# Designing a minibinder against chorismate mutase

The target is chorismate mutase from Actinomycetaceae.

Target sequence: MSGEGAQRHAEEERCTAELGALRARLDVLDSQLIELLGQRKQVTDAVGRLKDRYRLPARDMAREGVQHARIAELARAVGLDPEFAVRVHNVITSRAVADHQRISRASRAAQVDGDEREAGRAGAD

Starting minibinder: SERERDARIIAELFRLWAEANREELSVTPEEVERIARLAEEDEERFFRELRRYGLEDFLGWLQ

A model of the two together, with the target as the first chain:
């Protein structure tokens, strides 16, 4: 193997190793992001059940404007594009609103089933 | 119970929100703690106190 071939091979191995190390760092960061989303979901599920019990709306459009401004401010503080951060946050909150609507539908279905079961039990006599 | 766990989550979120917004709020730390305990003890009273002290922004923060 010539000296140039050995040197090129060594450089390719270093590049591969460096790329592998960077990918491992991204994997750790992605794991941390998913963990936070999971923790957030536990909280928003509790909120969704509270909203369902008190028939509060799943979405508050006026409050979304205030939240967008706050997310943009936080993004600037960490050097992230504010518009990108708001779009990501919107995806997360839209999912949470859909989950709140699903919680409400499931709660109403269970109440209907309970009412039918009670009516059926009373009718069985 | 799920209901009791949810209530503890709501109470802790209220404490965190109030601390994060301390300089904008007129309530004292003692009032914040009293209201936070209501989230676990009497949800209807909790909401009534949020309205009384003008703290409804907390509900929007939960989105």

Every structure and binding change described here is a computational prediction, not a measurement.

## Step 1: E2I+L62F

Q: The binder's Glu2 forms a salt bridge with the target's Arg49, and its Leu62 rests against target Val47. True or false: E2I+L62F changes predicted binding very little.

A: True, so the starting sequence remains the working design. Ile2 lies against Arg49 without the charge pairing, Phe62 only grazes target Val47, Lys51 and His100, and binder Gln63 stops leaning on target Asp60. The Glu2 salt bridge appears dispensable.

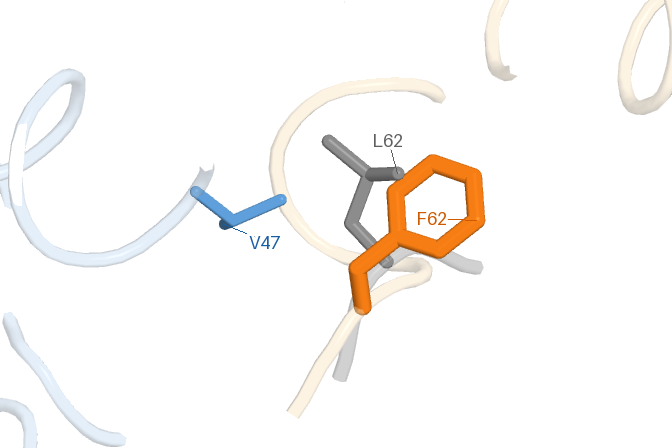
L62F near target Val47, with the old side chain gray, the new one orange and target residues blue. Throughout, dashed lines are the polar contacts of just the one model drawn; the text follows the consensus of the predictions, so the two can differ.

## Step 2: R3E+G60W

Q: Binder Arg3 lies against the like-charged target Arg53, while Gly60, in the binder's fourth helix, skims target Arg63. Is predicted binding increased, decreased or unchanged by R3E+G60W?

A: Unchanged, and neither substitution is kept. Glu3 finds no lasting partner, while Trp60 settles against target Asp60. Removing a repulsion sounds helpful, but an exposed charge may matter little when water screens it.

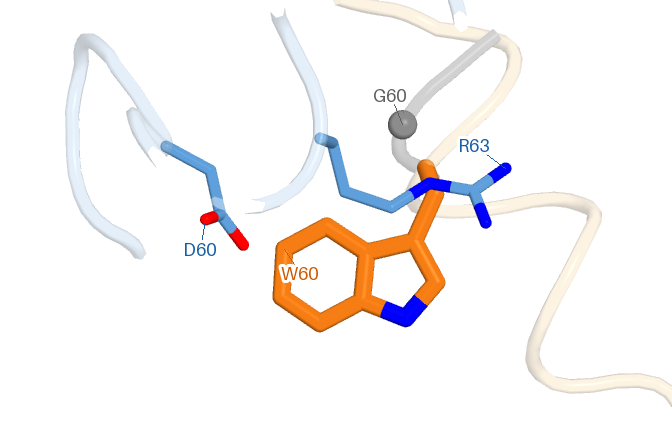
G60W with target Asp60 and Arg63.

## Step 3: D6S+W61F

Q: In the binder's first helix, Asp6 sits against target Ala46 and pairs with target Arg49. Binder Trp61 brushes target Arg63. Is it true that D6S+W61F would leave predicted binding unaffected?

A: No, it would drop, and the pair is discarded. The variant cannot be placed reliably on the target. Serine's inability to form the salt bridge is a plausible cause, though Phe61 may contribute.

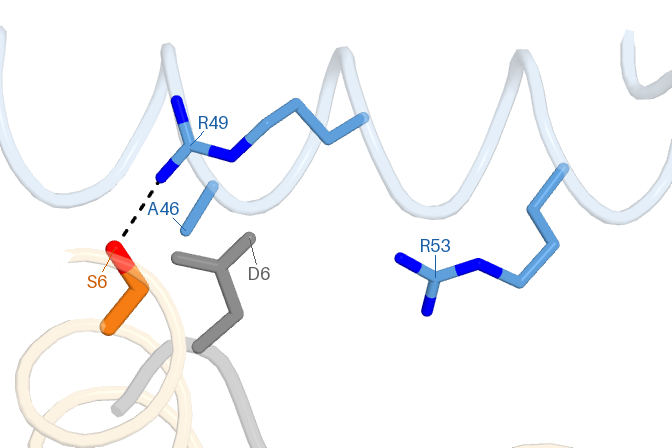
D6S with target Ala46, Arg49 and Arg53.

## Step 4: L13W+F47E

Q: Binder Leu13 touches target Val43, and Phe47, in the binder's third helix, lies against target Leu50 and Tyr54. Is L13W+F47E tolerated without loss of predicted affinity?

A: Yes, it comes out about level, although the binding geometry is too uncertain to explain why. This is weak evidence that either position is free to vary, and the working design stays.

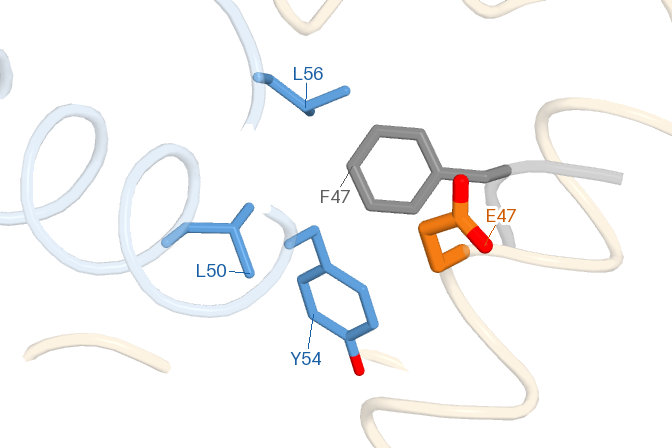
F47E with target Leu50, Tyr54 and Leu56.

## Step 5: E43K+F47N

Q: Binder Glu43 rests on target Leu50 and Tyr54, hydrogen-bonds to that tyrosine and forms a salt bridge with target Arg53. Binder Phe47 shares the Leu50 and Tyr54 patch. Does E43K+F47N improve predicted recognition of the target?

A: No, predicted recognition worsens, and both are dropped. No dependable structure emerges. Lysine could be repelled by Arg53 and asparagine offers little nonpolar surface, but their effects cannot be separated here.

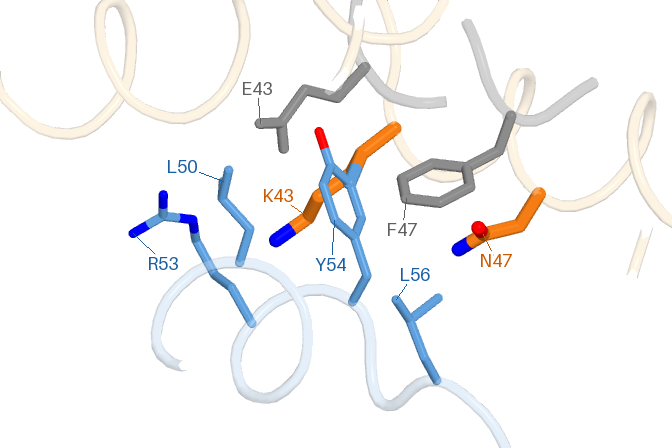
E43K+F47N with target Leu50, Arg53, Tyr54 and Leu56.

## Step 6: I9F

Q: Ile9, in the binder's first helix, nestles against target Val43 and Ala46. Does the I9F variant represent an improvement in modelled binding?

A: No, it is a regression in modelled binding, so Ile9 stays. The complex is uncertain, but a rigid aromatic ring may be too bulky where two helices meet through small side chains.

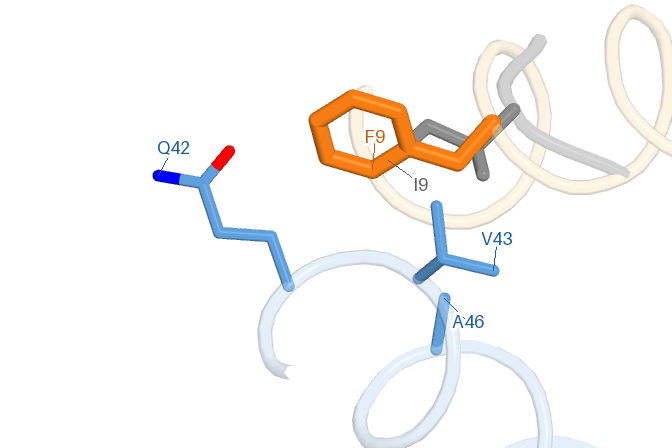
I9F with target Gln42, Val43 and Ala46.

## Step 7: E44Y

Q: Glu44, in the binder's third helix, makes glancing contact with target Tyr54. True or false: compared with the working design, E44Y changes computed binding very little.

A: True, and it is not adopted. Tyr44 is just as loosely engaged with Tyr54, although binder Leu59 now meets target Leu56. Position 44 probably lies too near the rim for an added ring to pay off.

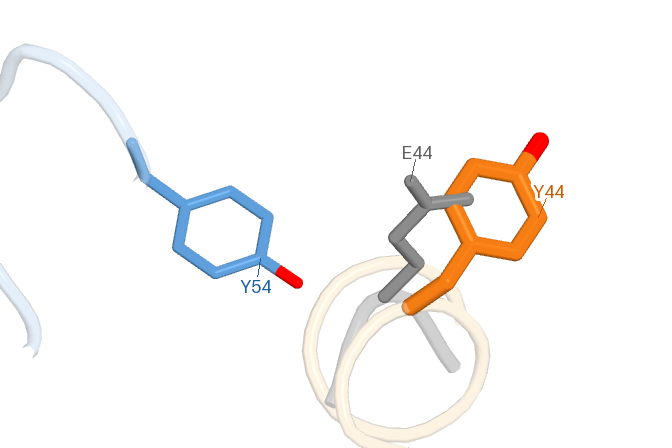
E44Y with target Tyr54.

## Step 8: Q63P

Q: Gln63, the binder's C-terminal residue, leans on target Asp60 and makes hydrogen bonds involving the backbone with both Asp60 and target Arg40. Is predicted binding increased, decreased or unchanged by Q63P?

A: Greatly increased in the prediction, and this variant becomes the working design. Pro63 sits against target Thr44 and Val47, and its backbone hydrogen-bonds to target Lys51. The compact nonpolar ring probably suits this patch, while its restricted backbone may steady an otherwise mobile chain end.

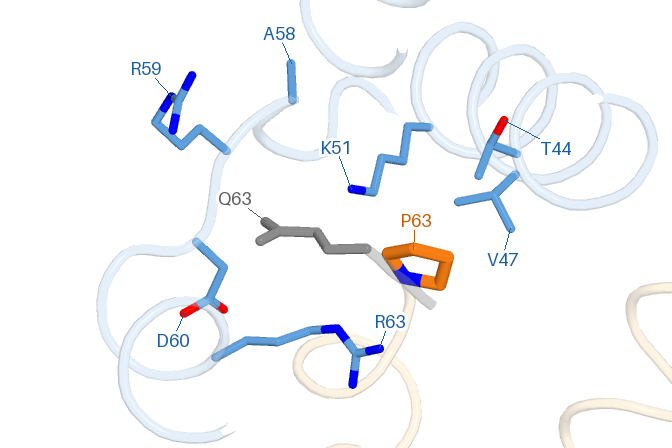
Q63P with target residues including Thr44, Val47, Lys51 and Asp60.

## Step 9: E43V+P63E

Q: Binder Glu43 engages target Leu50, Arg53 and Tyr54, while binder Pro63 engages target Thr44, Val47 and Lys51. Is it true that E43V+P63E would leave predicted binding unaffected?

A: No, it would fall steeply, and the pair is rejected. The model gives no trustworthy arrangement. Valine is short and poorly suited to helices, and glutamate lacks proline's rigid, nonpolar ring, so either could be responsible.

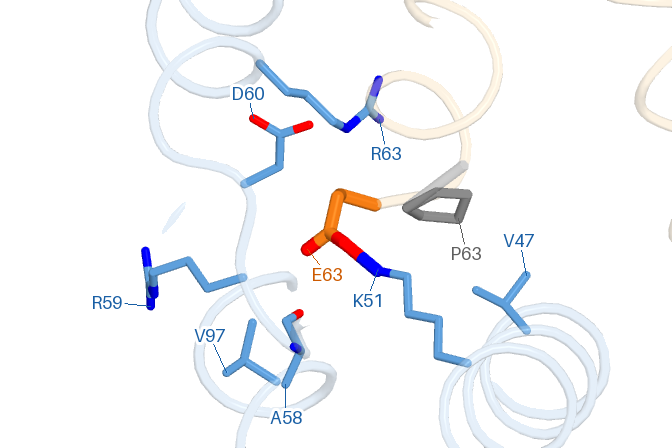
P63E with target residues including Val47, Lys51, Asp60 and Arg63.

## Step 10: L13N

Q: Leu13, in the binder's first helix, makes a nonpolar contact with target Val43. Is L13N tolerated without loss of predicted affinity?

A: Yes, predicted affinity holds, but the working design keeps leucine. Asn13 still touches Val43. Binder Ile10 shifts from target Val47 to Ala46, binder Glu44 closes on target Tyr54, and the backbone bond to target Lys51 passes from binder Pro63 to Leu59. Pro63 also leaves Val47. These exchanges may balance out, and they suggest that proline's value goes beyond any single contact.

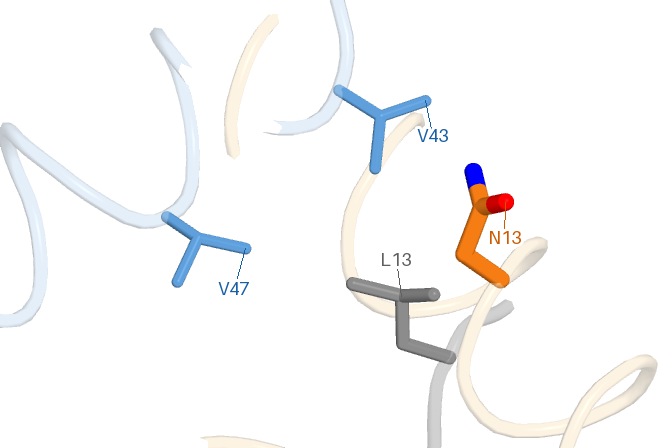
L13N with target Val43 and Val47.

## Step 11: E2G+E43M

Q: Binder Glu2 pairs with target Arg49. Binder Glu43 pairs with target Arg53, hydrogen-bonds to target Tyr54 and covers target Leu50. Does E2G+E43M improve predicted recognition?

A: No, predicted recognition is unaffected, and neither is carried forward. Gly2 loses touch with the target, while Met43 keeps the contacts with Leu50 and Tyr54 without the polar bonds. Two salt bridges vanish at no evident net cost, suggesting that a long, neutral side chain can stand in at position 43.

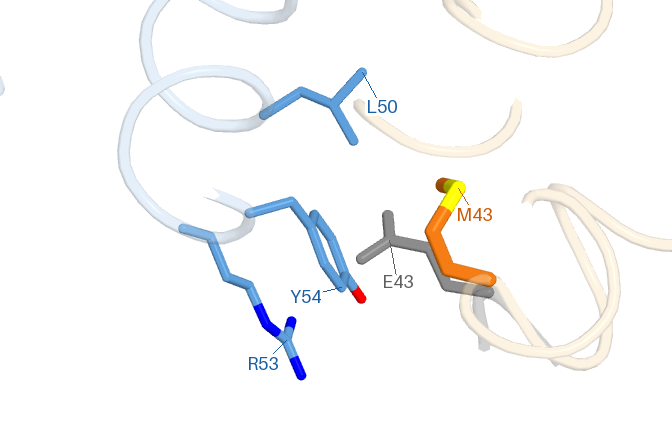
E43M with target Leu50, Arg53 and Tyr54.

## Step 12: E2S+P63L

Q: Binder Glu2 is salt-bridged to target Arg49, and binder Pro63 rests on target Thr44 and Val47 while bonding to target Lys51. Does E2S+P63L represent an improvement in modelled binding?

A: No, modelled binding regresses sharply, and the variant is set aside. Ser2 just reaches Arg49, and Leu63 lies against Lys51, away from Thr44 and Val47. Since position 2 has changed harmlessly in other pairs, the lost proline is the likelier cause. Being nonpolar may not be enough at position 63.

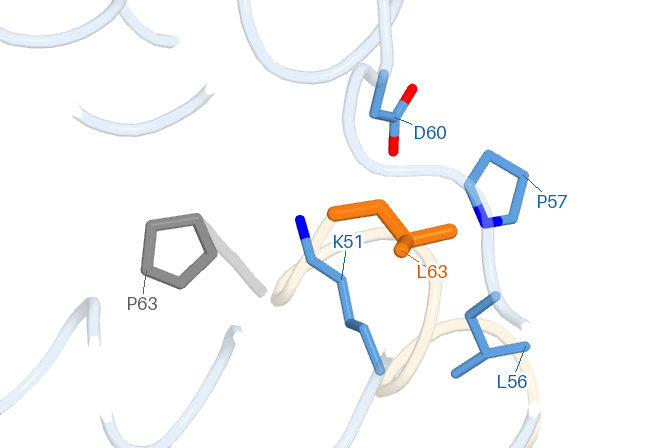
P63L with target Lys51, Leu56, Pro57 and Asp60, the old binder laid onto the new pose.

## Step 13: E43R

Q: Binder Glu43 lies across target Leu50 and Tyr54, with polar bonds to Tyr54 and target Arg53. True or false: E43R changes predicted binding very little.

A: False; predicted binding deteriorates severely, so Glu43 stays. Arg43 retains only contact with Tyr54, and binder Arg3 parts from Arg53. Because methionine was tolerated, the missing salt bridge alone seems an insufficient explanation. A positive charge beside Arg53, along with the lost Leu50 contact, fits better and agrees with the lysine variant in step 5.

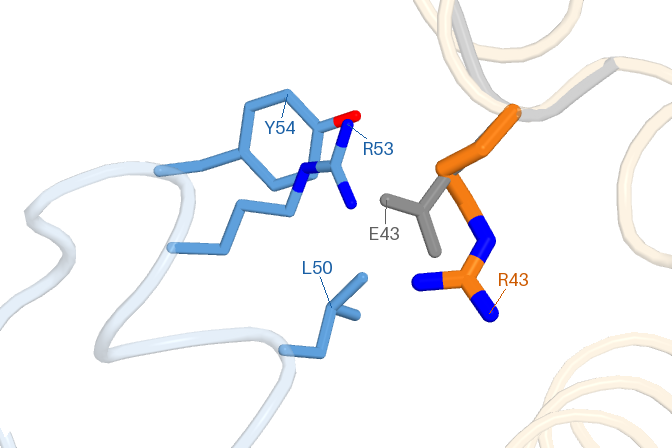
E43R with target Leu50, Arg53 and Tyr54.

## Step 14: L62D

Q: Leu62, in the binder's C-terminal loop, rests against target Val47. Is predicted binding increased, decreased or unchanged by L62D?

A: Decreased in the prediction, so leucine is retained. Asp62 forms a salt bridge with target Arg59, and binder Pro63 gives up target Val47 and Lys51 for a backbone bond to target Arg40. Binder Trp61 now bonds to Lys51 through the backbone, and binder Ile10 gains target Ala46. The charge seems to draw the tail off its nonpolar seat, whereas phenylalanine, tolerated in step 1, stayed near Val47.

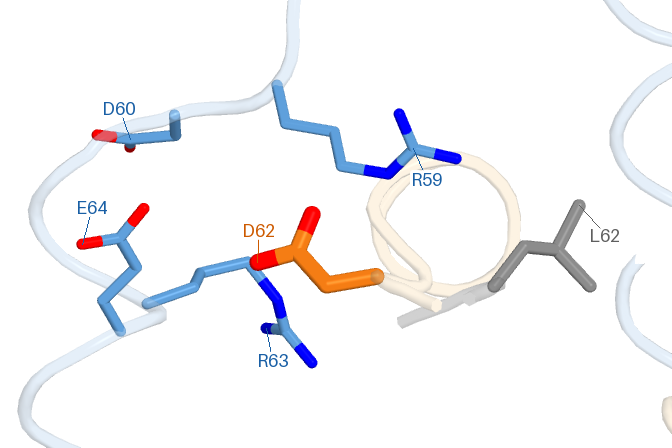
L62D with target Arg59, Asp60, Arg63 and Glu64, the old binder laid onto the new pose.

## Step 15: P63N

Q: Binder Pro63 fits against target Thr44 and Val47, with a backbone hydrogen bond to target Lys51. Is it true that P63N would leave predicted binding unaffected?

A: No, it would drop a long way, and proline stays. Asn63 abandons all three partners and leans on target Asp60, much as the original glutamine did. This single substitution supports the idea that proline's shape and stiffness position the tail.

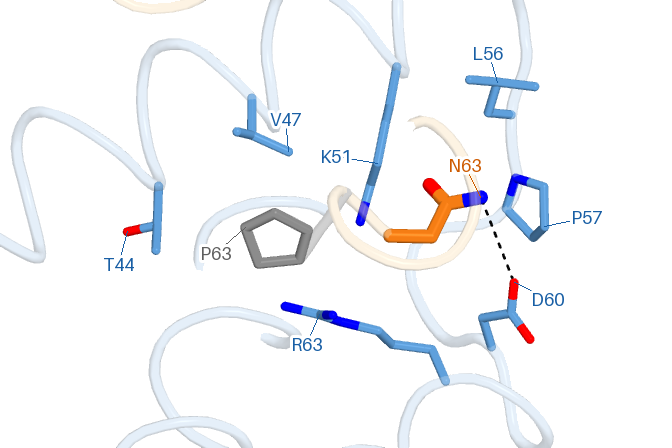
P63N with target residues including Thr44, Val47, Lys51 and Asp60.

## Step 16: D6G

Q: Binder Asp6 touches target Ala46 and forms a salt bridge with target Arg49. Is D6G tolerated without loss of predicted affinity?

A: No, much of the predicted affinity is lost, and the substitution is discarded. The binder's placement becomes unreliable. Glycine removes the side chain and tends to loosen helices, so both lost contacts and a less stable first helix could contribute.

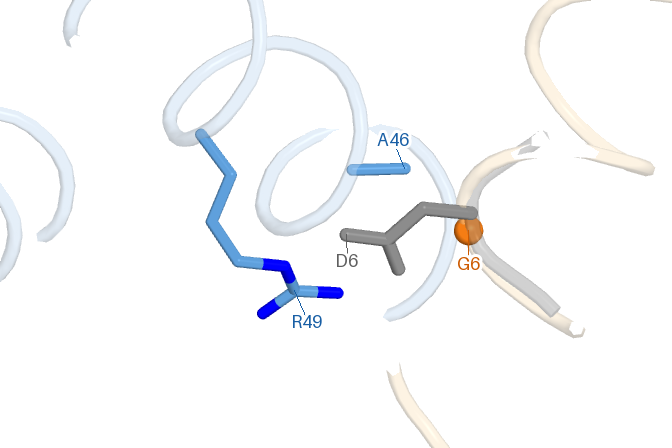
D6G with target Ala46 and Arg49.

## Step 17: D6I

Q: Binder Asp6 sits between a nonpolar partner, target Ala46, and a charged one, target Arg49. Does D6I improve predicted recognition?

A: No, predicted recognition worsens greatly, and Asp6 remains. Again there is no reliable structure to inspect. The serine, glycine and isoleucine variants differ in size and polarity, yet all lack the negative charge and all fare worse. Pairing with Arg49 is therefore probably what this position needs.

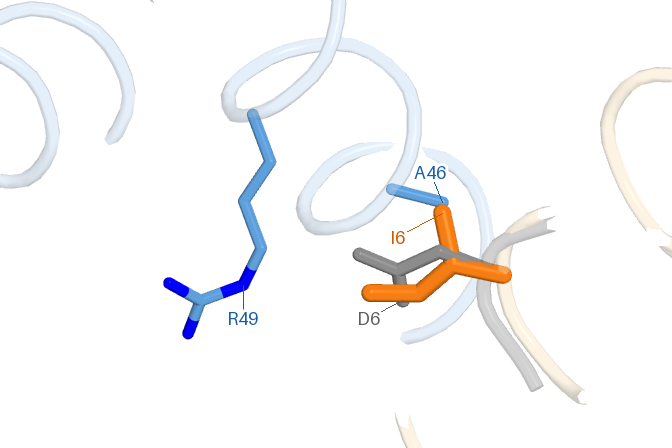
D6I with target Ala46 and Arg49.

## Step 18: A39M+F47M

Q: Ala39, in the binder's second helix, has no persistent contact with the target, while binder Phe47 lies against target Leu50 and Tyr54. Does A39M+F47M represent an improvement in modelled binding?

A: Yes, modelled binding improves, and both substitutions enter the working design. Met39 reaches lightly to Leu50, Met47 rests on Tyr54, and binder Ile10 adds a contact with target Ala46. Two flexible nonpolar chains may let the helices settle more comfortably, but neither was tried alone, so the credit belongs to the pair.

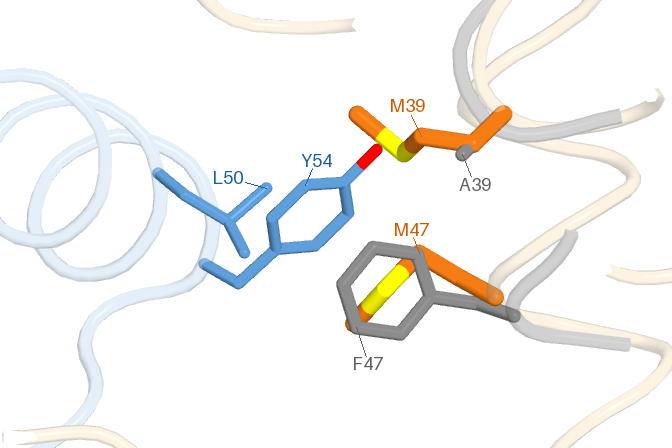
A39M+F47M with target Leu50 and Tyr54.

## Step 19: E44W+G60Y

Q: Binder Glu44 grazes target Tyr54, and binder Gly60 skims target Asp60 and Arg63. True or false: E44W+G60Y changes predicted binding very little.

A: False; predicted binding deteriorates, and the pair is not kept. Trp44 presses against Tyr54, and Tyr60 against target Pro57 and Asp60. These added contacts do not explain the decline, particularly as other aromatic residues were tolerated at both positions in steps 2 and 7.

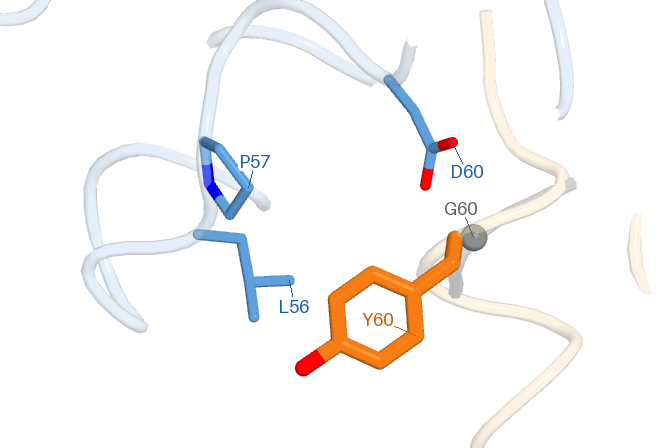
G60Y with target Leu56, Pro57 and Asp60.

## What this target wants from a binder

The best design carries A39M+F47M+Q63P. It is predicted to bind far better than the starting sequence, and its interface is modelled with confidence.

Final sequence: SERERDARIIAELFRLWAEANREELSVTPEEVERIARLMEEDEERFMRELRRYGLEDFLGWLP

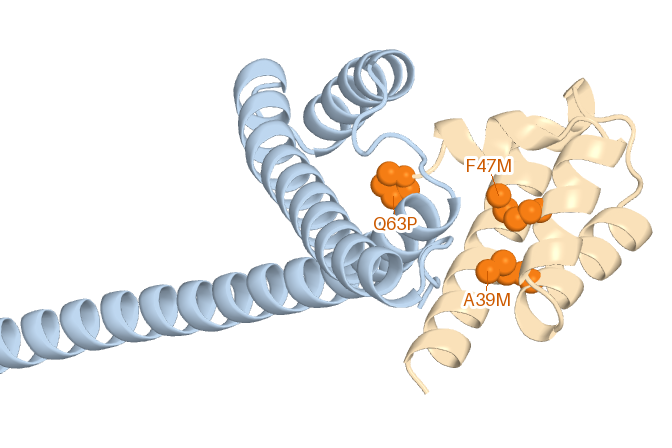
The whole final complex, with the target pale blue, the binder pale orange and side chains that differ from the start as orange spheres.

The predictions favor a binder that covers the target's helical strip of Val43, Ala46, Val47, Leu50 and Tyr54 with moderately sized nonpolar side chains. Binder Ile9 and Ile10 supply much of this cover, and the methionine pair at 39 and 47 suits the Leu50 and Tyr54 end. At the binder's tail, the predictions favor a nonpolar residue at 62 and, most clearly, proline at 63, beside target Thr44, Val47 and Lys51.

Charge matters selectively. The predictions favor aspartate at binder position 6, facing target Arg49, and either glutamate or methionine at 43, near target Arg53. Binder positions 2, 3 and 13 appear more forgiving.

They argue against replacing Asp6 or Pro63, placing a positive charge at 43 or a negative one at 62, and enlarging Ile9 to phenylalanine. Aromatic residues at binder positions 44 and 60 bring no predicted gain, even when they add contacts.